The target was the UPF0423 protein BAB2_0840 from Brucella abortus, or possibly a single domain of it.

Target sequence: KEIPIGKPQLLGGMEIAAVYLQPIEMEPEGMMRPAKDSDVHLEADIKAAKDNTNGFAEGDWVPYLVVSYELTHLDNGKVQKGDFMPMVANDGPHYGDNVKLDGPGKYKLKLFVSPPSANQHAHFGRHVDKETGVGPWFKPVTAEYEFVYAGTGKKGAY

The starting binder was a 67-residue miniprotein: RRFEVYLYFYKKDGEPDEAEVNAAKEYMEKQAKIAKSLSELQAKAQALAMYMFKKGYDVSLSFRERR

The site on the target combined a largely nonpolar stretch of strand, including Met85, Pro86 and Val88, with several loops. These contributed Met26 through Met31, a group around Trp61 and Tyr64, and another around His121. All structures and outcomes described here were computed predictions, and none was tested experimentally.

The starting binder engaged mainly through its second helix. Its Glu40 and Lys44 lay against target Val88, its Gln46 hydrogen-bonded to the backbone of target Tyr64 and Leu65, and its Met50 rested among target Met85, Pro86 and His121. From the binder's second strand, Val59 made a backbone hydrogen bond with target His123. Each variant was made from, and compared with, the best design up to that point, called the parent sequence.

## Variant 1: position 38

Changing leucine 38 to phenylalanine left predicted binding about the same. Although this position belonged to the second helix, neither side chain made lasting contact with the target. Elsewhere, binder Ala43 gained contact with target Pro93, and binder Val59 lost its backbone hydrogen bond. The substitution was not kept.

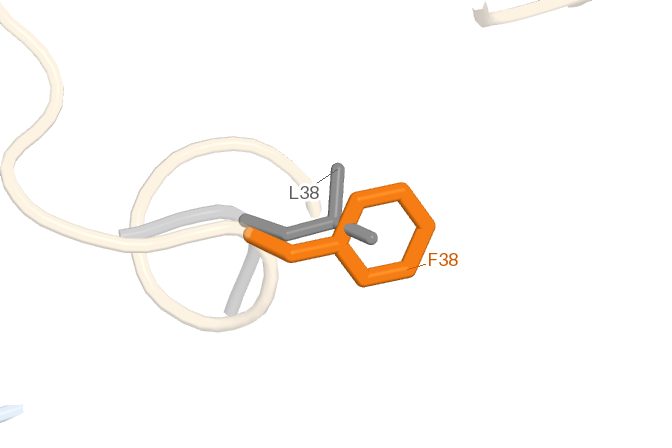
Leucine 38 to phenylalanine, with the old side chain gray and the new one orange; target residues, blue in close-ups, were too distant to draw here. Throughout, dashed lines are the polar contacts of just the one model drawn; only those that persist from model to model count as bonds in the text.

## Variant 2: positions 46 and 49

Glutamine 46 to tryptophan, together with alanine 49 to histidine, gave a poorer predicted binder and was dropped. In the parent sequence, Gln46 bonded to the target backbone and Ala49 touched target His121. The variant could not be placed reliably, so its contacts were unknown. Replacing a hydrogen-bonding amide with a bulky ring was a plausible cause, but the histidine may also have contributed.

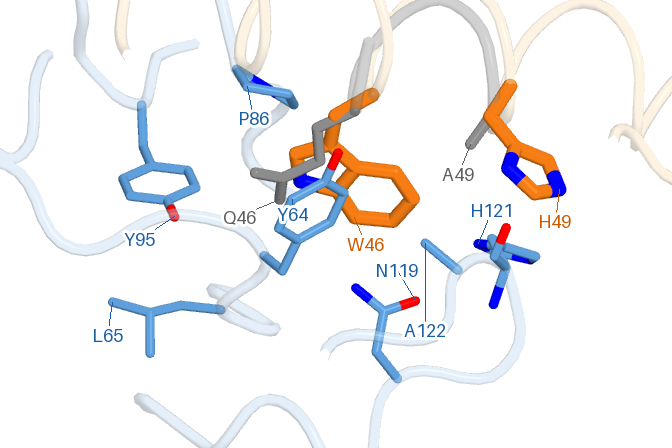
Glutamine 46 to tryptophan and alanine 49 to histidine, with target residues including Tyr64, Leu65, Pro86 and His121.

## Variant 3: positions 42, 43, 46 and 50

This variant combined glutamine 42 to methionine, alanine 43 to phenylalanine, glutamine 46 to valine and methionine 50 to phenylalanine. It was a poorer predicted binder, and the parent sequence stayed. The original second-helix residues had met target Trp61, Pro63, Tyr64 and Met85, among others, while their replacements found no dependable binding arrangement. Valine could not reproduce the side-chain hydrogen bonds of Gln46, though no single substitution could be blamed.

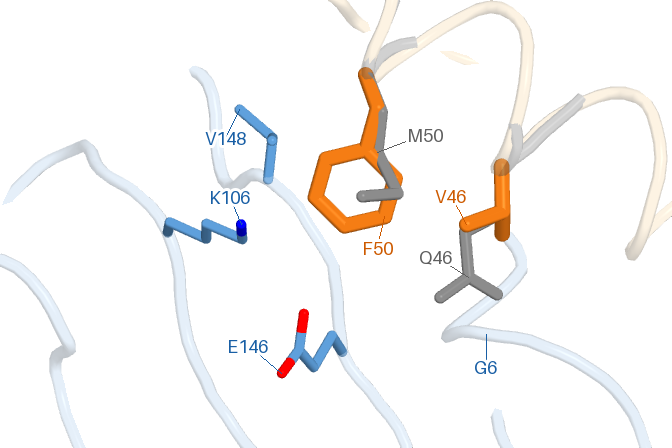
Glutamine 46 to valine and methionine 50 to phenylalanine, with the old binder overlaid on the new pose beside target Gly6, Lys106, Glu146 and Val148.

## Variant 4: position 40

Glutamate 40 to tyrosine produced a comparable predicted binder and was not retained. Both side chains lay against target Val88, so the aromatic ring found no new partner. Binder Phe53 lost contact with target Gln120, and the Val59 hydrogen bond disappeared again without an evident net cost.

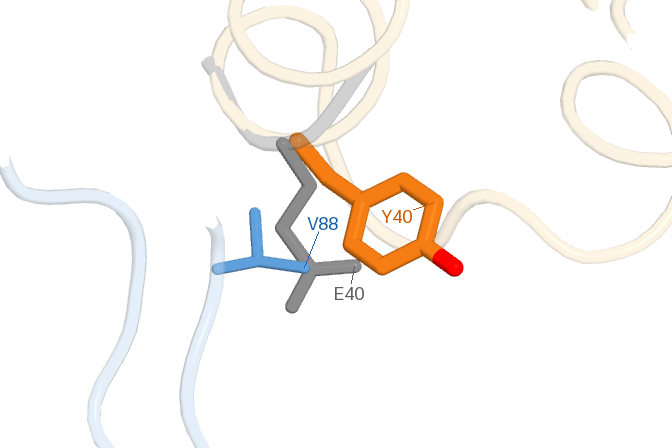
Glutamate 40 to tyrosine, beside target Val88.

## Variant 5: position 54

With lysine 54 to tyrosine, predicted binding was essentially unchanged, and the parent sequence stood. The lysine, on the second helix, had touched target Met31. The variant's placement on the target was uncertain, so contacts could not explain the result.

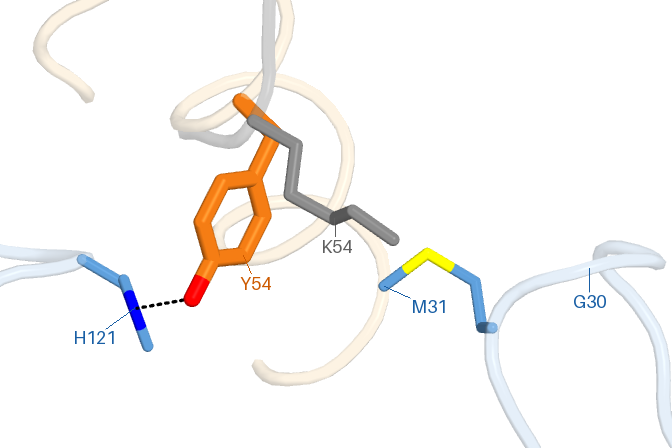
Lysine 54 to tyrosine, with target Gly30, Met31 and His121.

## Variant 6: position 49

Alanine 49 to glutamine made a better predicted binder, which became the parent sequence. The alanine had touched target His121, whereas the glutamine hydrogen-bonded to target Tyr64 and lay against both that residue and Ala122. The gain probably came from a side chain long enough to reach the tyrosine and polar enough to bond with it. It came despite the loss of binder Gln42's contact with Tyr64 and of the Val59 backbone bond.

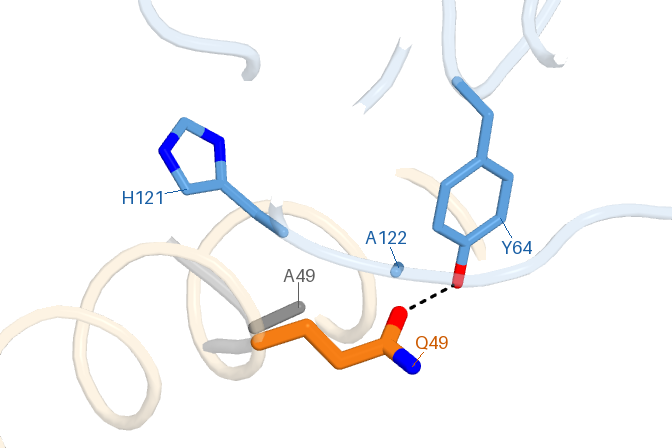
Alanine 49 to glutamine, with target Tyr64, His121 and Ala122.

## Variant 7: position 27

Tyrosine 27 to tryptophan yielded a poorer predicted binder and was set aside. The tyrosine, on the first helix, had no stable target contact, and the tryptophan only grazed target Glu27. Meanwhile, binder Ser39, Gln49 and Phe53 lost their packing against target Trp61, Tyr64 and Gln120, respectively. In this sequence, the larger ring may have shifted the second helix's fit while adding little itself.

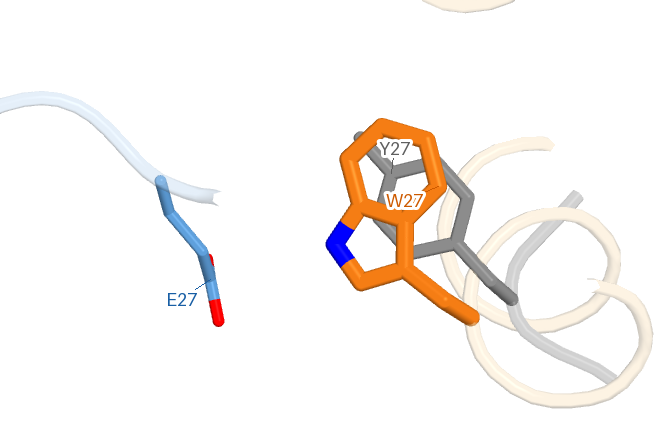
Tyrosine 27 to tryptophan, near target Glu27.

## Variant 8: positions 44, 47, 53 and 54

Lysine 44 to glutamine, alanine 47 to leucine, phenylalanine 53 to tyrosine and lysine 54 to arginine were made together. The result was a better predicted binder, and all four second-helix substitutions were carried forward.

The clearest change was at position 47. Alanine had only brushed target Met85 and Pro86, while leucine nestled among target Met26, Pro28, Met31 and Met85, a nonpolar cluster suited to its branched hydrocarbon side chain. Binder Gln44 kept the contact with target Val88, and Tyr53 retained target His121 but not Gln120. Arg54 rested against target Met31, which the lysine had only skimmed in the parent sequence. Filling the nonpolar cluster seemed the likeliest explanation, but no variant tested the leucine alone.

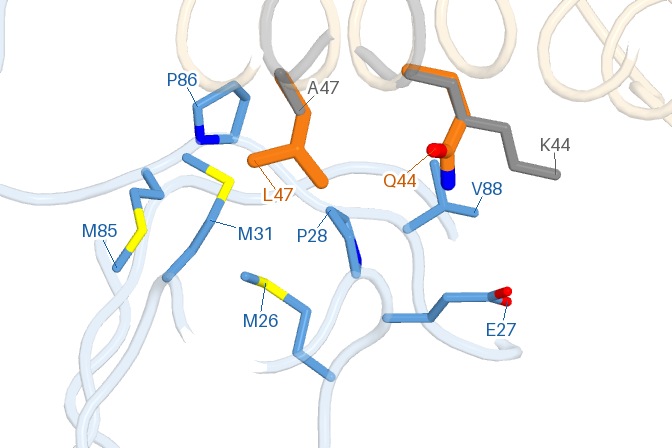
Alanine 47 to leucine and lysine 44 to glutamine, with target residues including Met26, Pro28, Met31, Met85 and Val88.

## Variant 9: positions 30 and 42

Pairing lysine 30 to arginine with glutamine 42 to methionine made no appreciable difference to predicted binding, and neither was kept. On the first helix, Arg30 formed a salt bridge with target Glu27, where the lysine had no steady partner. Met42 preserved the contact with target Pro63 and added Tyr64 and Phe124. The contacts did not explain why these additions brought no benefit.

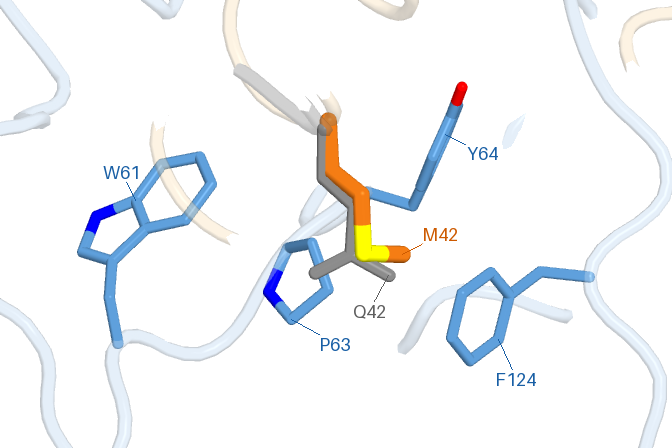
Glutamine 42 to methionine, with target Trp61, Pro63, Tyr64 and Phe124.

## Variant 10: positions 40, 49, 50 and 54

This variant carried glutamate 40 to tryptophan, glutamine 49 to serine, methionine 50 to threonine and arginine 54 to tryptophan. It was a far poorer predicted binder and was discarded.

Ser49 still touched target Ala122 but lost both the hydrogen bond and the packing with Tyr64. Thr50 hydrogen-bonded to target His121 and touched Met31, but gave up Met85 and Pro86. Trp40 remained on target Val88, which binder Gln44 left, and Trp54 added target Met85 to its Met31 contact. New hydrogen bonds from binder Gln46 and Asp58 to target Tyr95 and His123, respectively, did not rescue the variant. Shortening the side chains at 49 and 50 plausibly hollowed out the interface, although the tryptophans could not be cleared of blame.

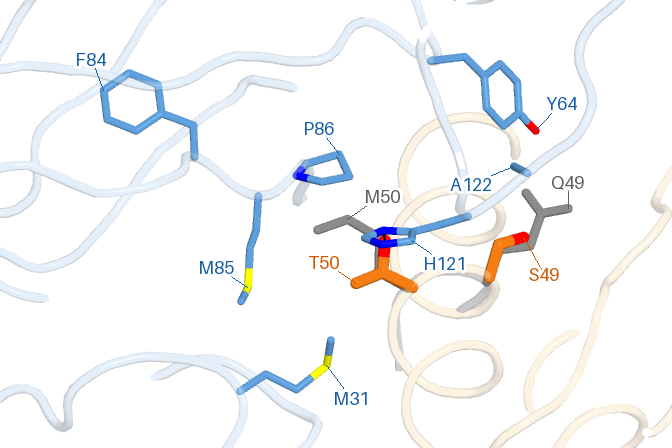
Methionine 50 to threonine and glutamine 49 to serine, with target residues including Tyr64, Met85, Pro86 and His121.

## Variant 11: position 49

Glutamine 49 to tyrosine gave a poorer predicted binder, so the glutamine stayed. The ring lay against target Tyr64, His121 and Ala122 but lacked the glutamine's hydrogen bond to Tyr64. Binder Gln42 moved from target Pro63 to bond with Tyr64, binder Gln46 gained a bond to target Tyr95, and binder Leu47 lost target Pro28. This suggested that a slender amide suited position 49 better than a ring that rearranged neighbouring contacts.

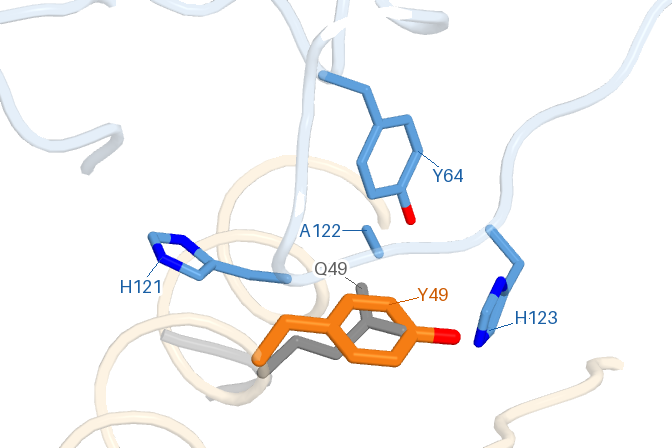
Glutamine 49 to tyrosine, with target Tyr64, His121, Ala122 and His123.

## Variant 12: position 34

Isoleucine 34 to glutamate left predicted binding roughly level and was not adopted. Neither residue at this first-helix position held a target contact, which probably explained why exchanging a nonpolar side chain for a charged one mattered little.

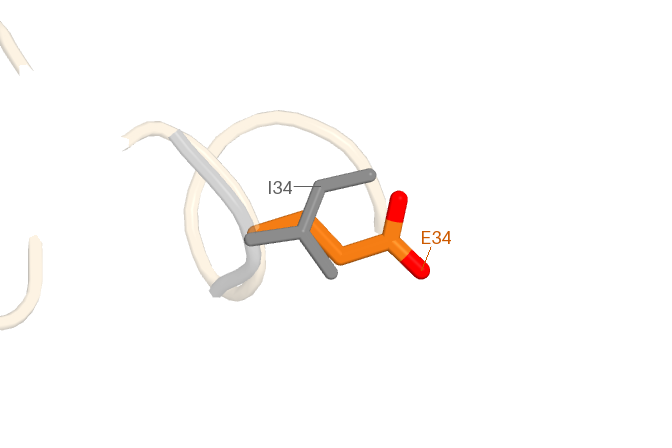
Isoleucine 34 to glutamate, with no target residue near enough to draw.

## Variant 13: positions 12 and 27

Lysine 12 to arginine, with tyrosine 27 to tryptophan, made a slightly better predicted binder that became the parent sequence. Position 12, in a binder loop, had no steady target contact before or after. Tyr27 had lightly touched target Glu27 and Pro28, whereas Trp27, whose ring carries an NH donor, hydrogen-bonded to Glu27.

The same tryptophan had been unfavourable in variant 7, where it formed no such bond. The substitutions inherited from variant 8 may have positioned it differently, but an indirect effect of Arg12 could not be excluded.

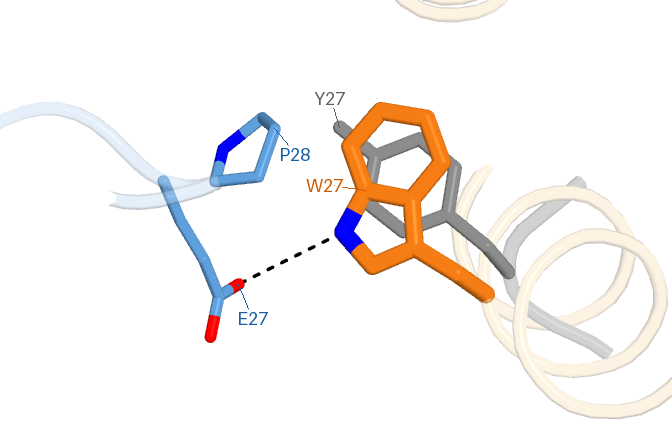
Tyrosine 27 to tryptophan, with target Glu27 and Pro28.

## Variant 14: positions 7, 10, 34 and 42

Leucine 7 to methionine, tyrosine 10 to glutamate, isoleucine 34 to glutamate and glutamine 42 to methionine together gave a similar predicted binder, and none was kept. Positions 7 and 10, on the first strand, and position 34 made no lasting target contact either way. Met42 again added target Tyr64 and Phe124. Binder Trp27 gained packing with target Glu27 and Pro28, and binder Gln49 bonded to the backbone of target His121, while binder Met50 lost touch with that histidine. As in variant 9, extra contacts did not improve predicted binding.

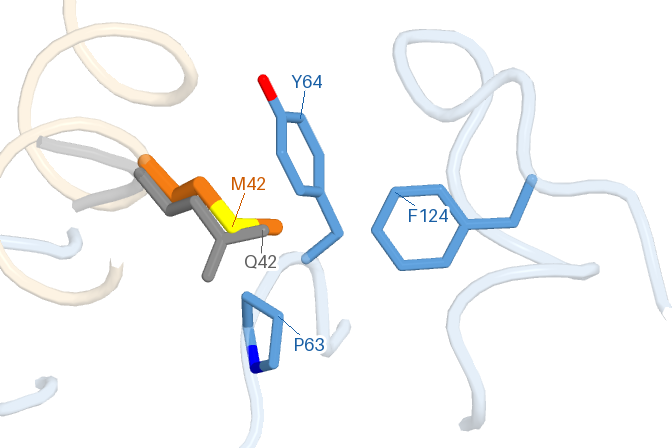
Glutamine 42 to methionine, with target Pro63, Tyr64 and Phe124.

## The resulting design

The best design was variant 13, which also carried the substitutions from variants 6 and 8. It was a far better predicted binder than the starting design, with an interface modelled at moderate confidence.

Final sequence: RRFEVYLYFYKRDGEPDEAEVNAAKEWMEKQAKIAKSLSELQAQAQLLQMYMYRKGYDVSLSFRERR

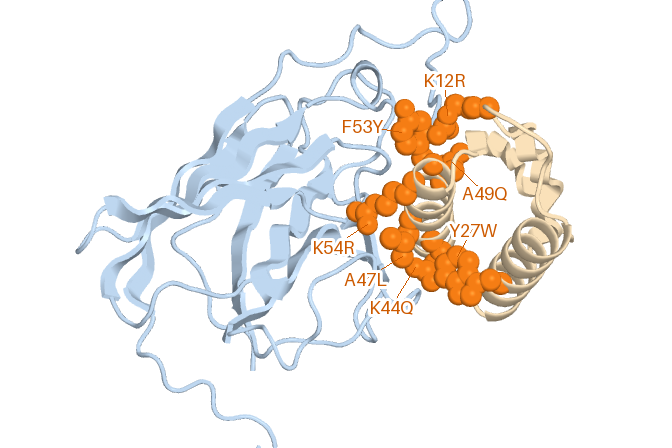
The final complex, with the target pale blue, the binder pale orange and side chains that differ from the start as orange spheres.

## What the predictions favoured

The predictions favoured an interface carried by the binder's second helix, centred on positions 46, 47, 49 and 50. Glutamine 49, bonded to target Tyr64, had the most direct support, outperforming both alanine and tyrosine in single substitutions. Evidence from combined substitutions pointed to glutamine at 46 for the target backbone at Tyr64 and Leu65, leucine at 47 for the methionine-rich cluster, and methionine at 50 for target Met85 and Pro86. Around this core, binder Tyr51 and Arg54 covered target Met31, and binder Tyr53 met target His121. Tryptophan at 27 appeared to depend on its sequence context.

The predictions disfavoured variants that replaced Gln46 or Met50, or that put a short or aromatic side chain at 49. They showed no gain from tyrosine at 40 or 54, from variants with methionine at 42, or from the substitutions at the noncontacting positions 34 and 38.